A tyrosine on a loop, with an isoleucine-bearing strand and a pair of prolines nearby, marks the binding site on this target, an LVIVD repeat-containing protein from Flavobacterium. The binder is an 89-residue minibinder. Every structure and every change in binding described here comes from computation, not from experiment.

The target sequence, which may be one domain of the protein: MRYLKILLVTAPLWCLWSCFSFSYNDDDNNRLSSRFQAVVMERTAFENAVSIMPAMPVQKAGKIYVYGNYLFVNDVNKGFHIYNYSNPSSPQPLGFLAAPGSTDMAIRDNIFFINQATDLVTLAYNTDSNTITITKRNRNVFPAMRSPDEFDGQVTDSQVIVDWQPL

The starting binder: DDGGDYEITVVQLKLSTKDSDDPDNLLYVAQVEAEDEDGNERRVLAMVRGDELHFSMPLTGDEADYPFDVAAHRDEIIDAVRAEVEREQ

Structure prediction before any mutation:
């Protein structure tokens, strides 16, 4: 809720909250912890989750990418929706590239680079079969995802934070 | 909230295709954000050529309790996209 705005309104919230929240440690215990819960995956499940799934509606859009006859729409921390873009006035759903913790894509010469939480994942795209194959994973090249209210999560070396959801 | 005031901004703009030499016939795809007076946000993909909205789809799912009536705000969306096109020239 408060992340809906950067909240400038944080000054008034700050005033309301500062009646309570600058009593650090005593009257605002929720200020000692995030208002969000980390979504954590075991690394094996996290890596194996990258796959093409049937098309589905967009839930929380990130960036949009146009490449050849394809339109990609990030679904923040979920993956990328794929549309046939042969007729740009009428994109048709093709599928969903599931990739927990992903927000960004770069494409060069039919080679796809996506962030997946802490990892850089390289994908080959087969245009004849409309399939994607993971060709490389560079693990732990990005910082662990922090909550929207800027708290760090607590995870083991075998775990990956892929999202943060409101409590 | 089809009659409410919205702050409409273009979050992302791309030239979709260059299928004409006429600048008014270029197709743009935009991610447009509409924010109401209470600060509730929703996003829409919009494809604009000239003064026409050729296609749109919601980019916020059911968890967004604030549906946005694109038809009621068509001209505002087109105006926002065209302004962003001019700014990027």
């Amino acid at each position: 809720m408060r992340y809906l705005k950067i909240l400038l309104v944080t000054a008034p919230l700050w005033c309301l909250w500062s009646c309570f929240s600058f009593s650090y440690n005593d009257d605002d215990n929720n200020r000692l912890s995030s208002r969000f819960q980390a979504v954590v995956m075991e690394r094996t499940a996290f890596e194996n989750a990258v796959s093409i799934m049937p098309a589905m509606p967009v839930q929380k859009a990130g960036k949009i990418y146009v490449y050849g006859n394809y339109l990609f729409v990030n679904d923040v921390n979920k993956g990328f929706h794929i549309y046939n873009y042969s007729n740009p006035s009428s994109p048709q759903p093709l599928g969903f590239l599931a990739a927990p913790g992903s927000t960004d894509m770069a494409i060069r010469d039919n080679i796809f680079f996506i962030n997946q939480a802490t990892d850089l994942v390289t994908l080959a795209y087969n245009t004849d079969s409309n399939t994607i194959t993971i060709t490389k994973r560079n693990r732990n090249v990005f910082p662990a995802m922090r909550s929207p209210d800027e708290f760090d999560g607590q995870v083991t070396d075998s775990q990956v934070i892929v999202d943060w959801q409101p409590l | 909230d089809d009659g409410g005031d919205y702050e409409i901004t273009v979050v992302q703009l791309k030239l979709s295709t260059k299928d004409s030499d006429d600048p008014d016939n270029l197709l743009y795809v935009a991610q447009v954000e509409a924010e109401d007076e209470d600060g509730n946000e929703r996003r829409v993909l919009a494809m604009v050529r000239g003064d026409e909205l050729h296609f749109s789809m919601p980019l916020t799912g059911d968890e967004a309790d604030y549906p946005f009536d694109v038809a009621a705000h068509r001209d505002e969306i087109i105006d926002a996209v065209r302004a962003e096109v001019e700014r990027e020239q």

At the start, binder Ser16 and Met47 meet that tyrosine, target Tyr85. Binder Gln12 and Gln31 hydrogen-bond to the backbone of target Ile64 and Gly62, respectively, while binder Leu27 rests on target Pro88 and binder Phe55 on target Pro91. Each candidate is made from, and compared with, the best design so far, called the reference. Replacements are always in the binder.

After N40H, the predicted affinity for the target is about the same. Asn40, on strand 3, has no lasting contact with the target, and the candidate cannot be placed reliably, so the histidine's role is unknown. The starting design remains the reference.

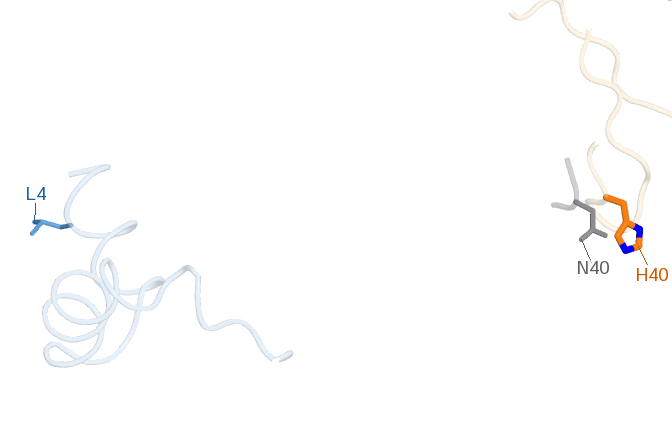
N40H with target Leu4, showing the old side chain in gray, the new one in orange and the target in blue. Dashes in these pictures mark polar contacts in a single prediction; the discussion ignores those that don't recur across predictions.

For Q12V, N40Y and E63D together, the computed affinity is compromised. Of the original residues, only Gln12 on strand 1 engages the target, lying against Lys63 and Ile64. A valine side chain cannot reproduce its hydrogen bond, a plausible cause, although the pose is uncertain and the replacements are not separated. None is kept.

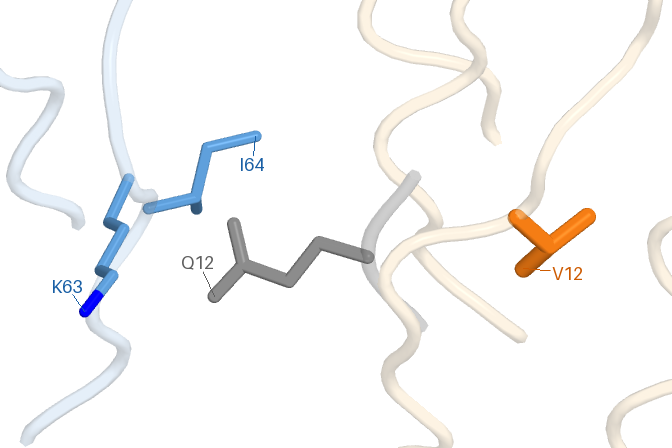
Q12V, overlaid on the reference pose, with target Lys63 and Ile64.

If the binder is given H54L, it is predicted to bind the target better. His54 on strand 4 only grazes target Ser89, whereas leucine settles against it. The nonpolar side chain probably fits this loop more closely than the imidazole ring does. This candidate becomes the reference.

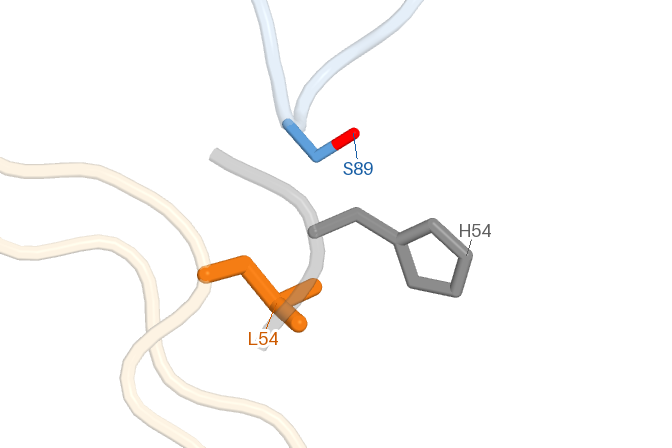
H54L with target Ser89.

Consider Q12D, F55H and T60D, which together are predicted to improve binding. His55 keeps the phenylalanine's packing against target Ser89 and Pro91 and adds a hydrogen bond to the Ser89 backbone, something a ring nitrogen makes possible. Asp12 retains the bond to the target Ile64 backbone but leaves target Lys63. Asp60, like the threonine before it, only brushes target Val58 and Gln59.

Elsewhere, binder Lys14 and Val29 now meet target Ile64, the lysine also bonding to its backbone, while binder Gly61 loses its backbone bond to target Gln59. No single replacement can claim the gain, and all three enter the reference.

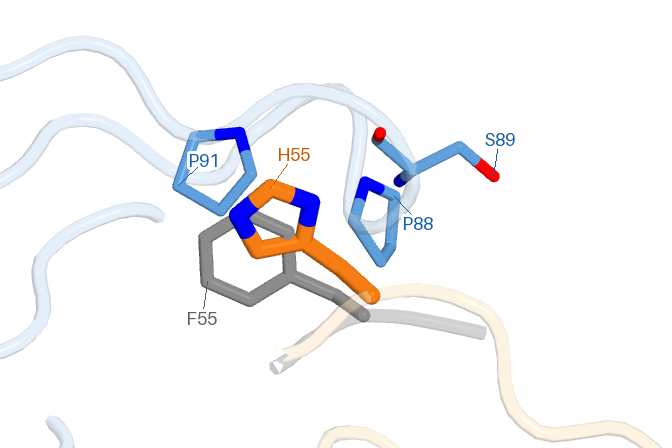
F55H with target Pro88, Ser89 and Pro91.

After S16K, V29Y and M57W, the modelled affinity is much lower. In the reference, Ser16 hydrogen-bonds to target Tyr85, Val29 on strand 2 sits against target Ile64 and Leu71, and Met57 on strand 4 lies on target Tyr83. Each new side chain is larger, so crowding is a reasonable guess, but no dependable pose confirms it. The reference stands.

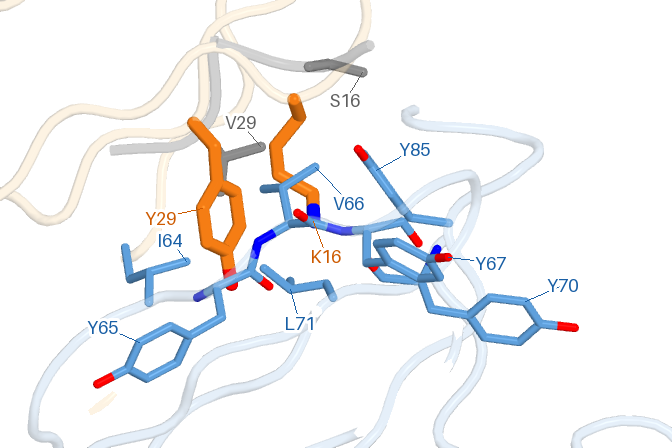
V29Y and S16K, overlaid on the reference pose, with target residues including Ile64, Leu71 and Tyr85.

For D12L alone, the predicted affinity is severely compromised, and the binder finds no convincing placement. Leucine could in principle pack against target Ile64, but its side chain cannot make the aspartate's hydrogen bond to that residue's backbone. This suggests that the polar link matters more here than added hydrocarbon. Asp12 stays.

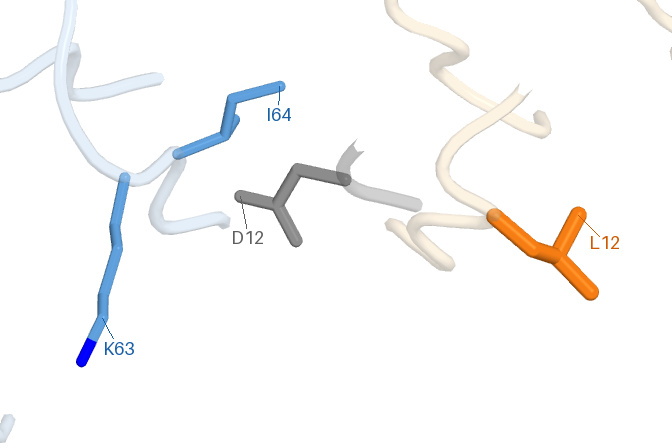
D12L, overlaid on the reference pose, with target Lys63 and Ile64.

Given L15W, L45D and G61S, the binder is expected to bind far worse. Leu15 on strand 1 only skims target Val66, Leu45 on strand 3 leans on target Ile64, and the Gly61 backbone now bonds to that of target Val58. A charge beside Ile64 could be costly, as could the tryptophan's bulk or the loss of glycine's flexibility in the loop. The pose is unresolved, the causes cannot be separated, and the candidate is dropped.

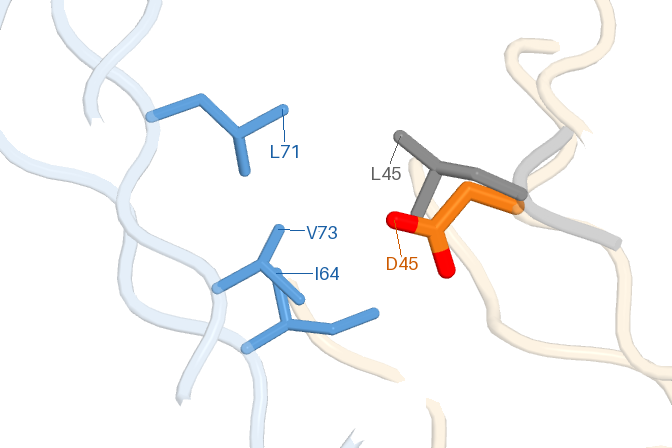
L45D, overlaid on the reference pose, with target Ile64, Leu71 and Val73.

Consider K18I and V29I, which together greatly improve the computed binding. Lys18, in a loop, has no stable partner, but Ile18 lies against target Tyr85 and Ser86. Ile29, one carbon larger than valine, keeps target Ile64 and trades target Leu71 for Tyr85. Binder Thr17 also joins the interface, touching target Val66 and Tyr67 and bonding to the backbone of target Gly68, although binder Asp12 and Leu45 stop packing against Ile64.

The likely benefit is nonpolar cover around the tyrosine ring together with a better-seated loop, though neither replacement is tested alone. Both enter the reference.

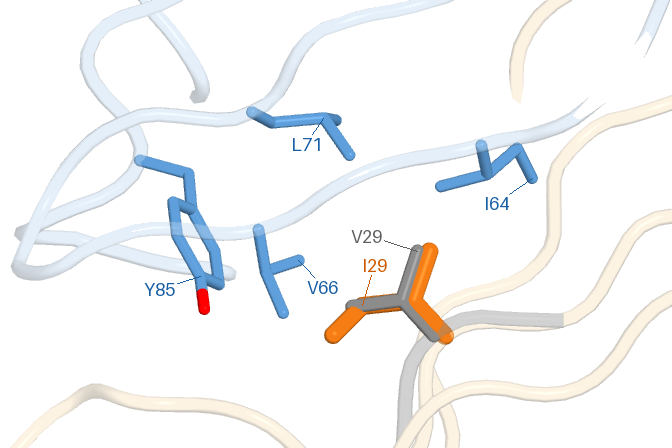
V29I with target Ile64, Val66, Leu71 and Tyr85.

After H55I, the predicted affinity is much lower. Isoleucine still reaches target Pro91 but loses both the packing and the hydrogen bond at target Ser89. The binder shifts, and its Thr17 comes away from target Val66 and Tyr67. The histidine's polar ring appears to help position the whole binder, and it is retained.

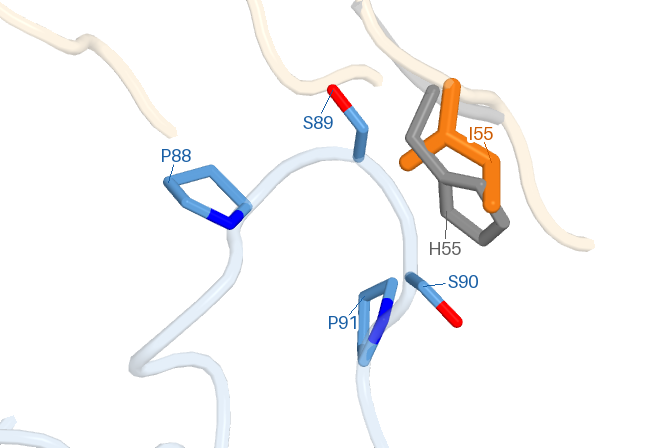
H55I, with the reference overlaid on the new pose, beside target Pro88, Ser89, Ser90 and Pro91.

For L27I with L59A, the modelled affinity is badly compromised. Ile27 still rests on target Pro88. Ala59 keeps its loop's backbone bond to target Ala61 but lacks the leucine's reach over Val58 and Ala61. Binder Asp12 loses its hydrogen bond, and Thr17 leaves target Val66 and Tyr67. New packing against target Leu71, Val73 and Ser89 evidently does not compensate. The shortened side chain at position 59 is the likelier culprit, but neither replacement is kept.

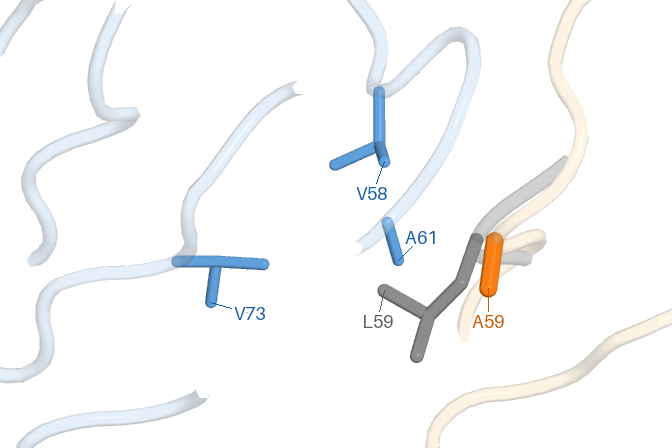
L59A with target Val58, Ala61 and Val73.

If the binder is given L59E, it is predicted to bind far worse, and no trustworthy pose emerges. Glutamate would bring a charge to nonpolar target Val58 and Ala61, where it probably gives up water without finding a partner. This single replacement supports the need for a hydrophobic side chain here, and Leu59 stays.

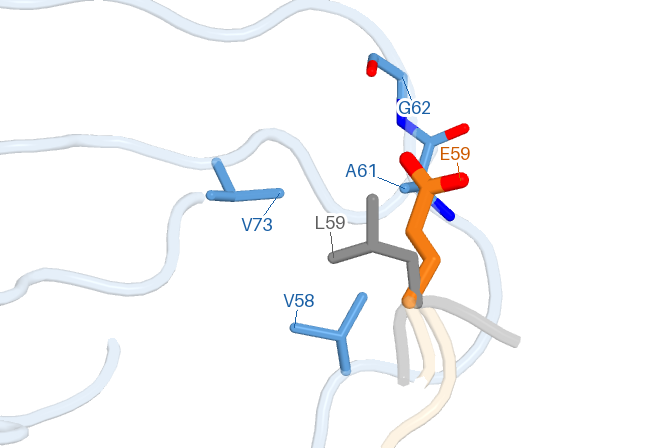
L59E, overlaid on the reference pose, with target Val58, Ala61, Gly62 and Val73.

Consider I18M and M57V, which are expected to worsen binding. Met18 keeps target Tyr85 and Ser86 and extends to Gly68 and Asn69, but neighbouring binder Thr17 loses its packing along target Val66 to Gly68. The shorter Val57 scarcely reaches target Tyr83. Binder Asp12, Leu27 and Ile29 gain some packing, apparently worth less than what is lost. The reference is unchanged.

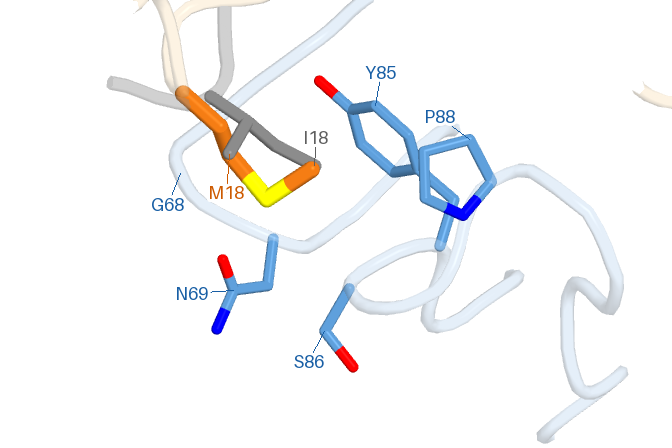
I18M with target Gly68, Asn69, Tyr85, Ser86 and Pro88.

After K14M and I29L, the computed affinity is much lower. Met14 on strand 1 touches target Ile64 and Val66 but has no amino group to bond to the Ile64 backbone. Leu29, branched differently from isoleucine, holds target Tyr85 and releases Ile64. Binder Gln31 and Leu45 now touch Ile64, yet Asp12 loses its bond and Thr17 its hold on target Val66 and Tyr67. Either replacement could be responsible, and both are discarded.

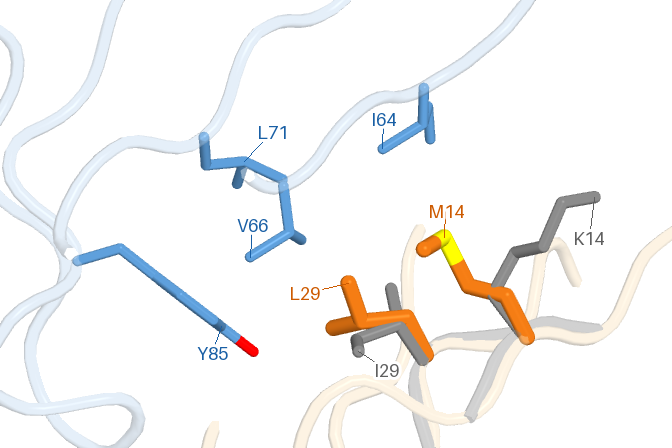
I29L and K14M, with the reference overlaid on the new pose, beside target Ile64, Val66, Leu71 and Tyr85.

For I29Y with H55L, the predicted affinity is heavily compromised. Tyrosine may be too large for the space between target Ile64 and Tyr85, and leucine cannot supply the histidine's bond to target Ser89. Both ideas fit earlier candidates, but this one gives no reliable structure to check them against. The reference holds.

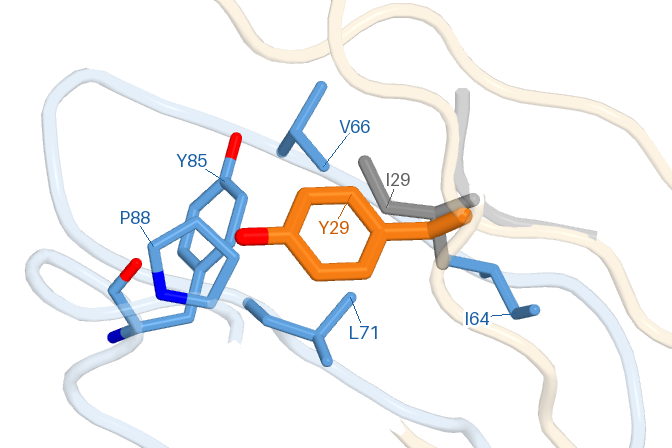
I29Y, overlaid on the reference pose, with target residues including Ile64, Leu71 and Tyr85.

Given L15D and L27W, the binder is expected to bind far worse. Asp15 loses the leucine's faint contact with target Val66, while Trp27 still lies on target Pro88. The binder moves, perhaps to accommodate the larger ring. Its Ser16 no longer bonds to target Tyr85, and its Thr17 leaves target Val66 and Tyr67. Neither replacement is carried forward.

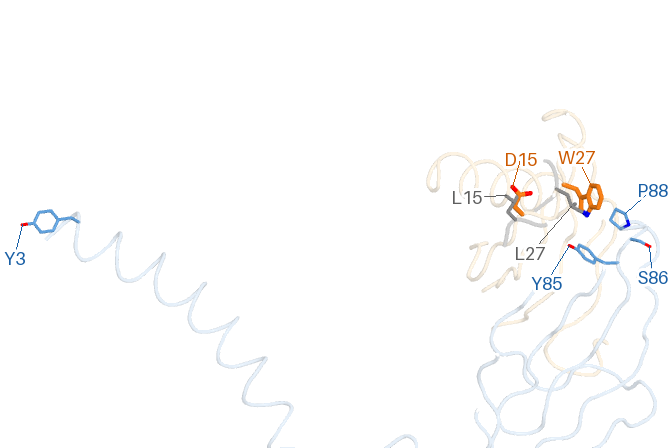
L27W and L15D with target Tyr3, Tyr85, Ser86 and Pro88.

Consider D12N, L27E and R43M, which greatly worsen the modelled binding. Asn12 fails to keep the bond to target Ile64, so polarity alone may not suffice there. Glu27 still meets target Pro88 but sets a charge by its nonpolar ring, and Met43 on strand 3 loses the arginine's marginal contact with target Ala61. Binder Leu45 and Leu54 gain packing, but Ser16 again loses its bond to target Tyr85, and Thr17 its contact with target Val66 and Tyr67. The blame cannot be apportioned, and the candidate is set aside.

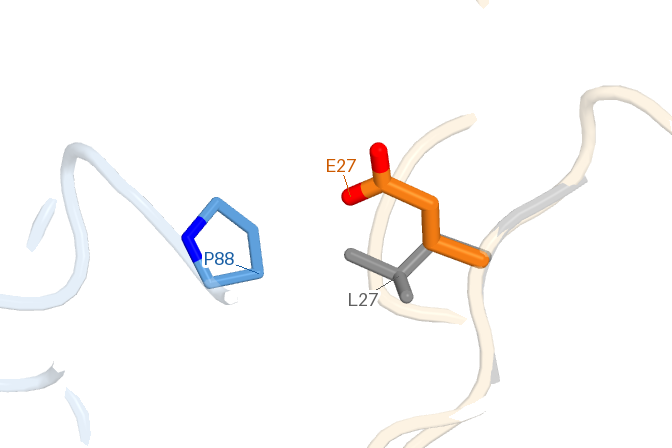
L27E, with the reference overlaid on the new pose, beside target Pro88.

The best design overall carries Q12D, K18I, V29I, H54L, F55H and T60D, and is predicted to bind far better than the start, with a confidently modelled interface.

Its sequence: DDGGDYEITVVDLKLSTIDSDDPDNLLYIAQVEAEDEDGNERRVLAMVRGDELLHSMPLDGDEADYPFDVAAHRDEIIDAVRAEVEREQ

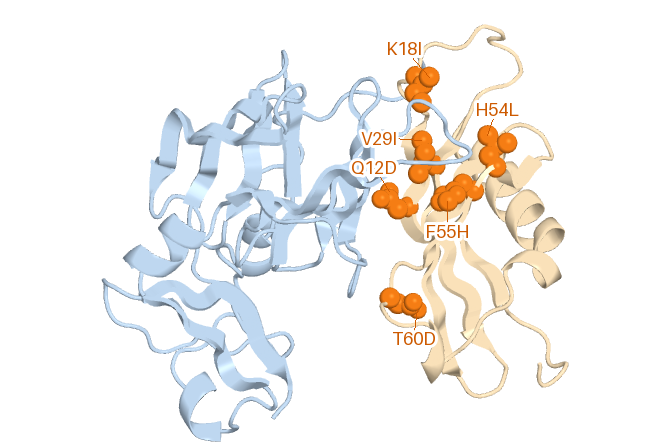
The final complex, with the target pale blue, the binder pale orange and side chains that differ from the start as orange spheres.

The predictions favor a binder that surrounds target Tyr85 with medium-sized nonpolar side chains (Ile18, Ile29 and Met47) and small hydrogen-bonding ones (Ser16 and Thr17). They favor polar partners for the target backbone: binder Asp12 and Lys14 at Ile64, Gln31 at Gly62, and His55 at Ser89. Hydrophobic packing completes the interface, with binder Leu27 and Leu54 on target Pro88, Met57 on target Tyr83, and Leu59 on target Val58 and Ala61.

The clearest things to avoid, each tested alone, are aliphatic side chains at binder positions 12 and 55 and a negative charge at 59. Combined replacements also argue, less firmly, against large rings at 27 and 29, shorter side chains at 57 and 59, and changes that pull binder Thr17 away from target Val66 and Tyr67.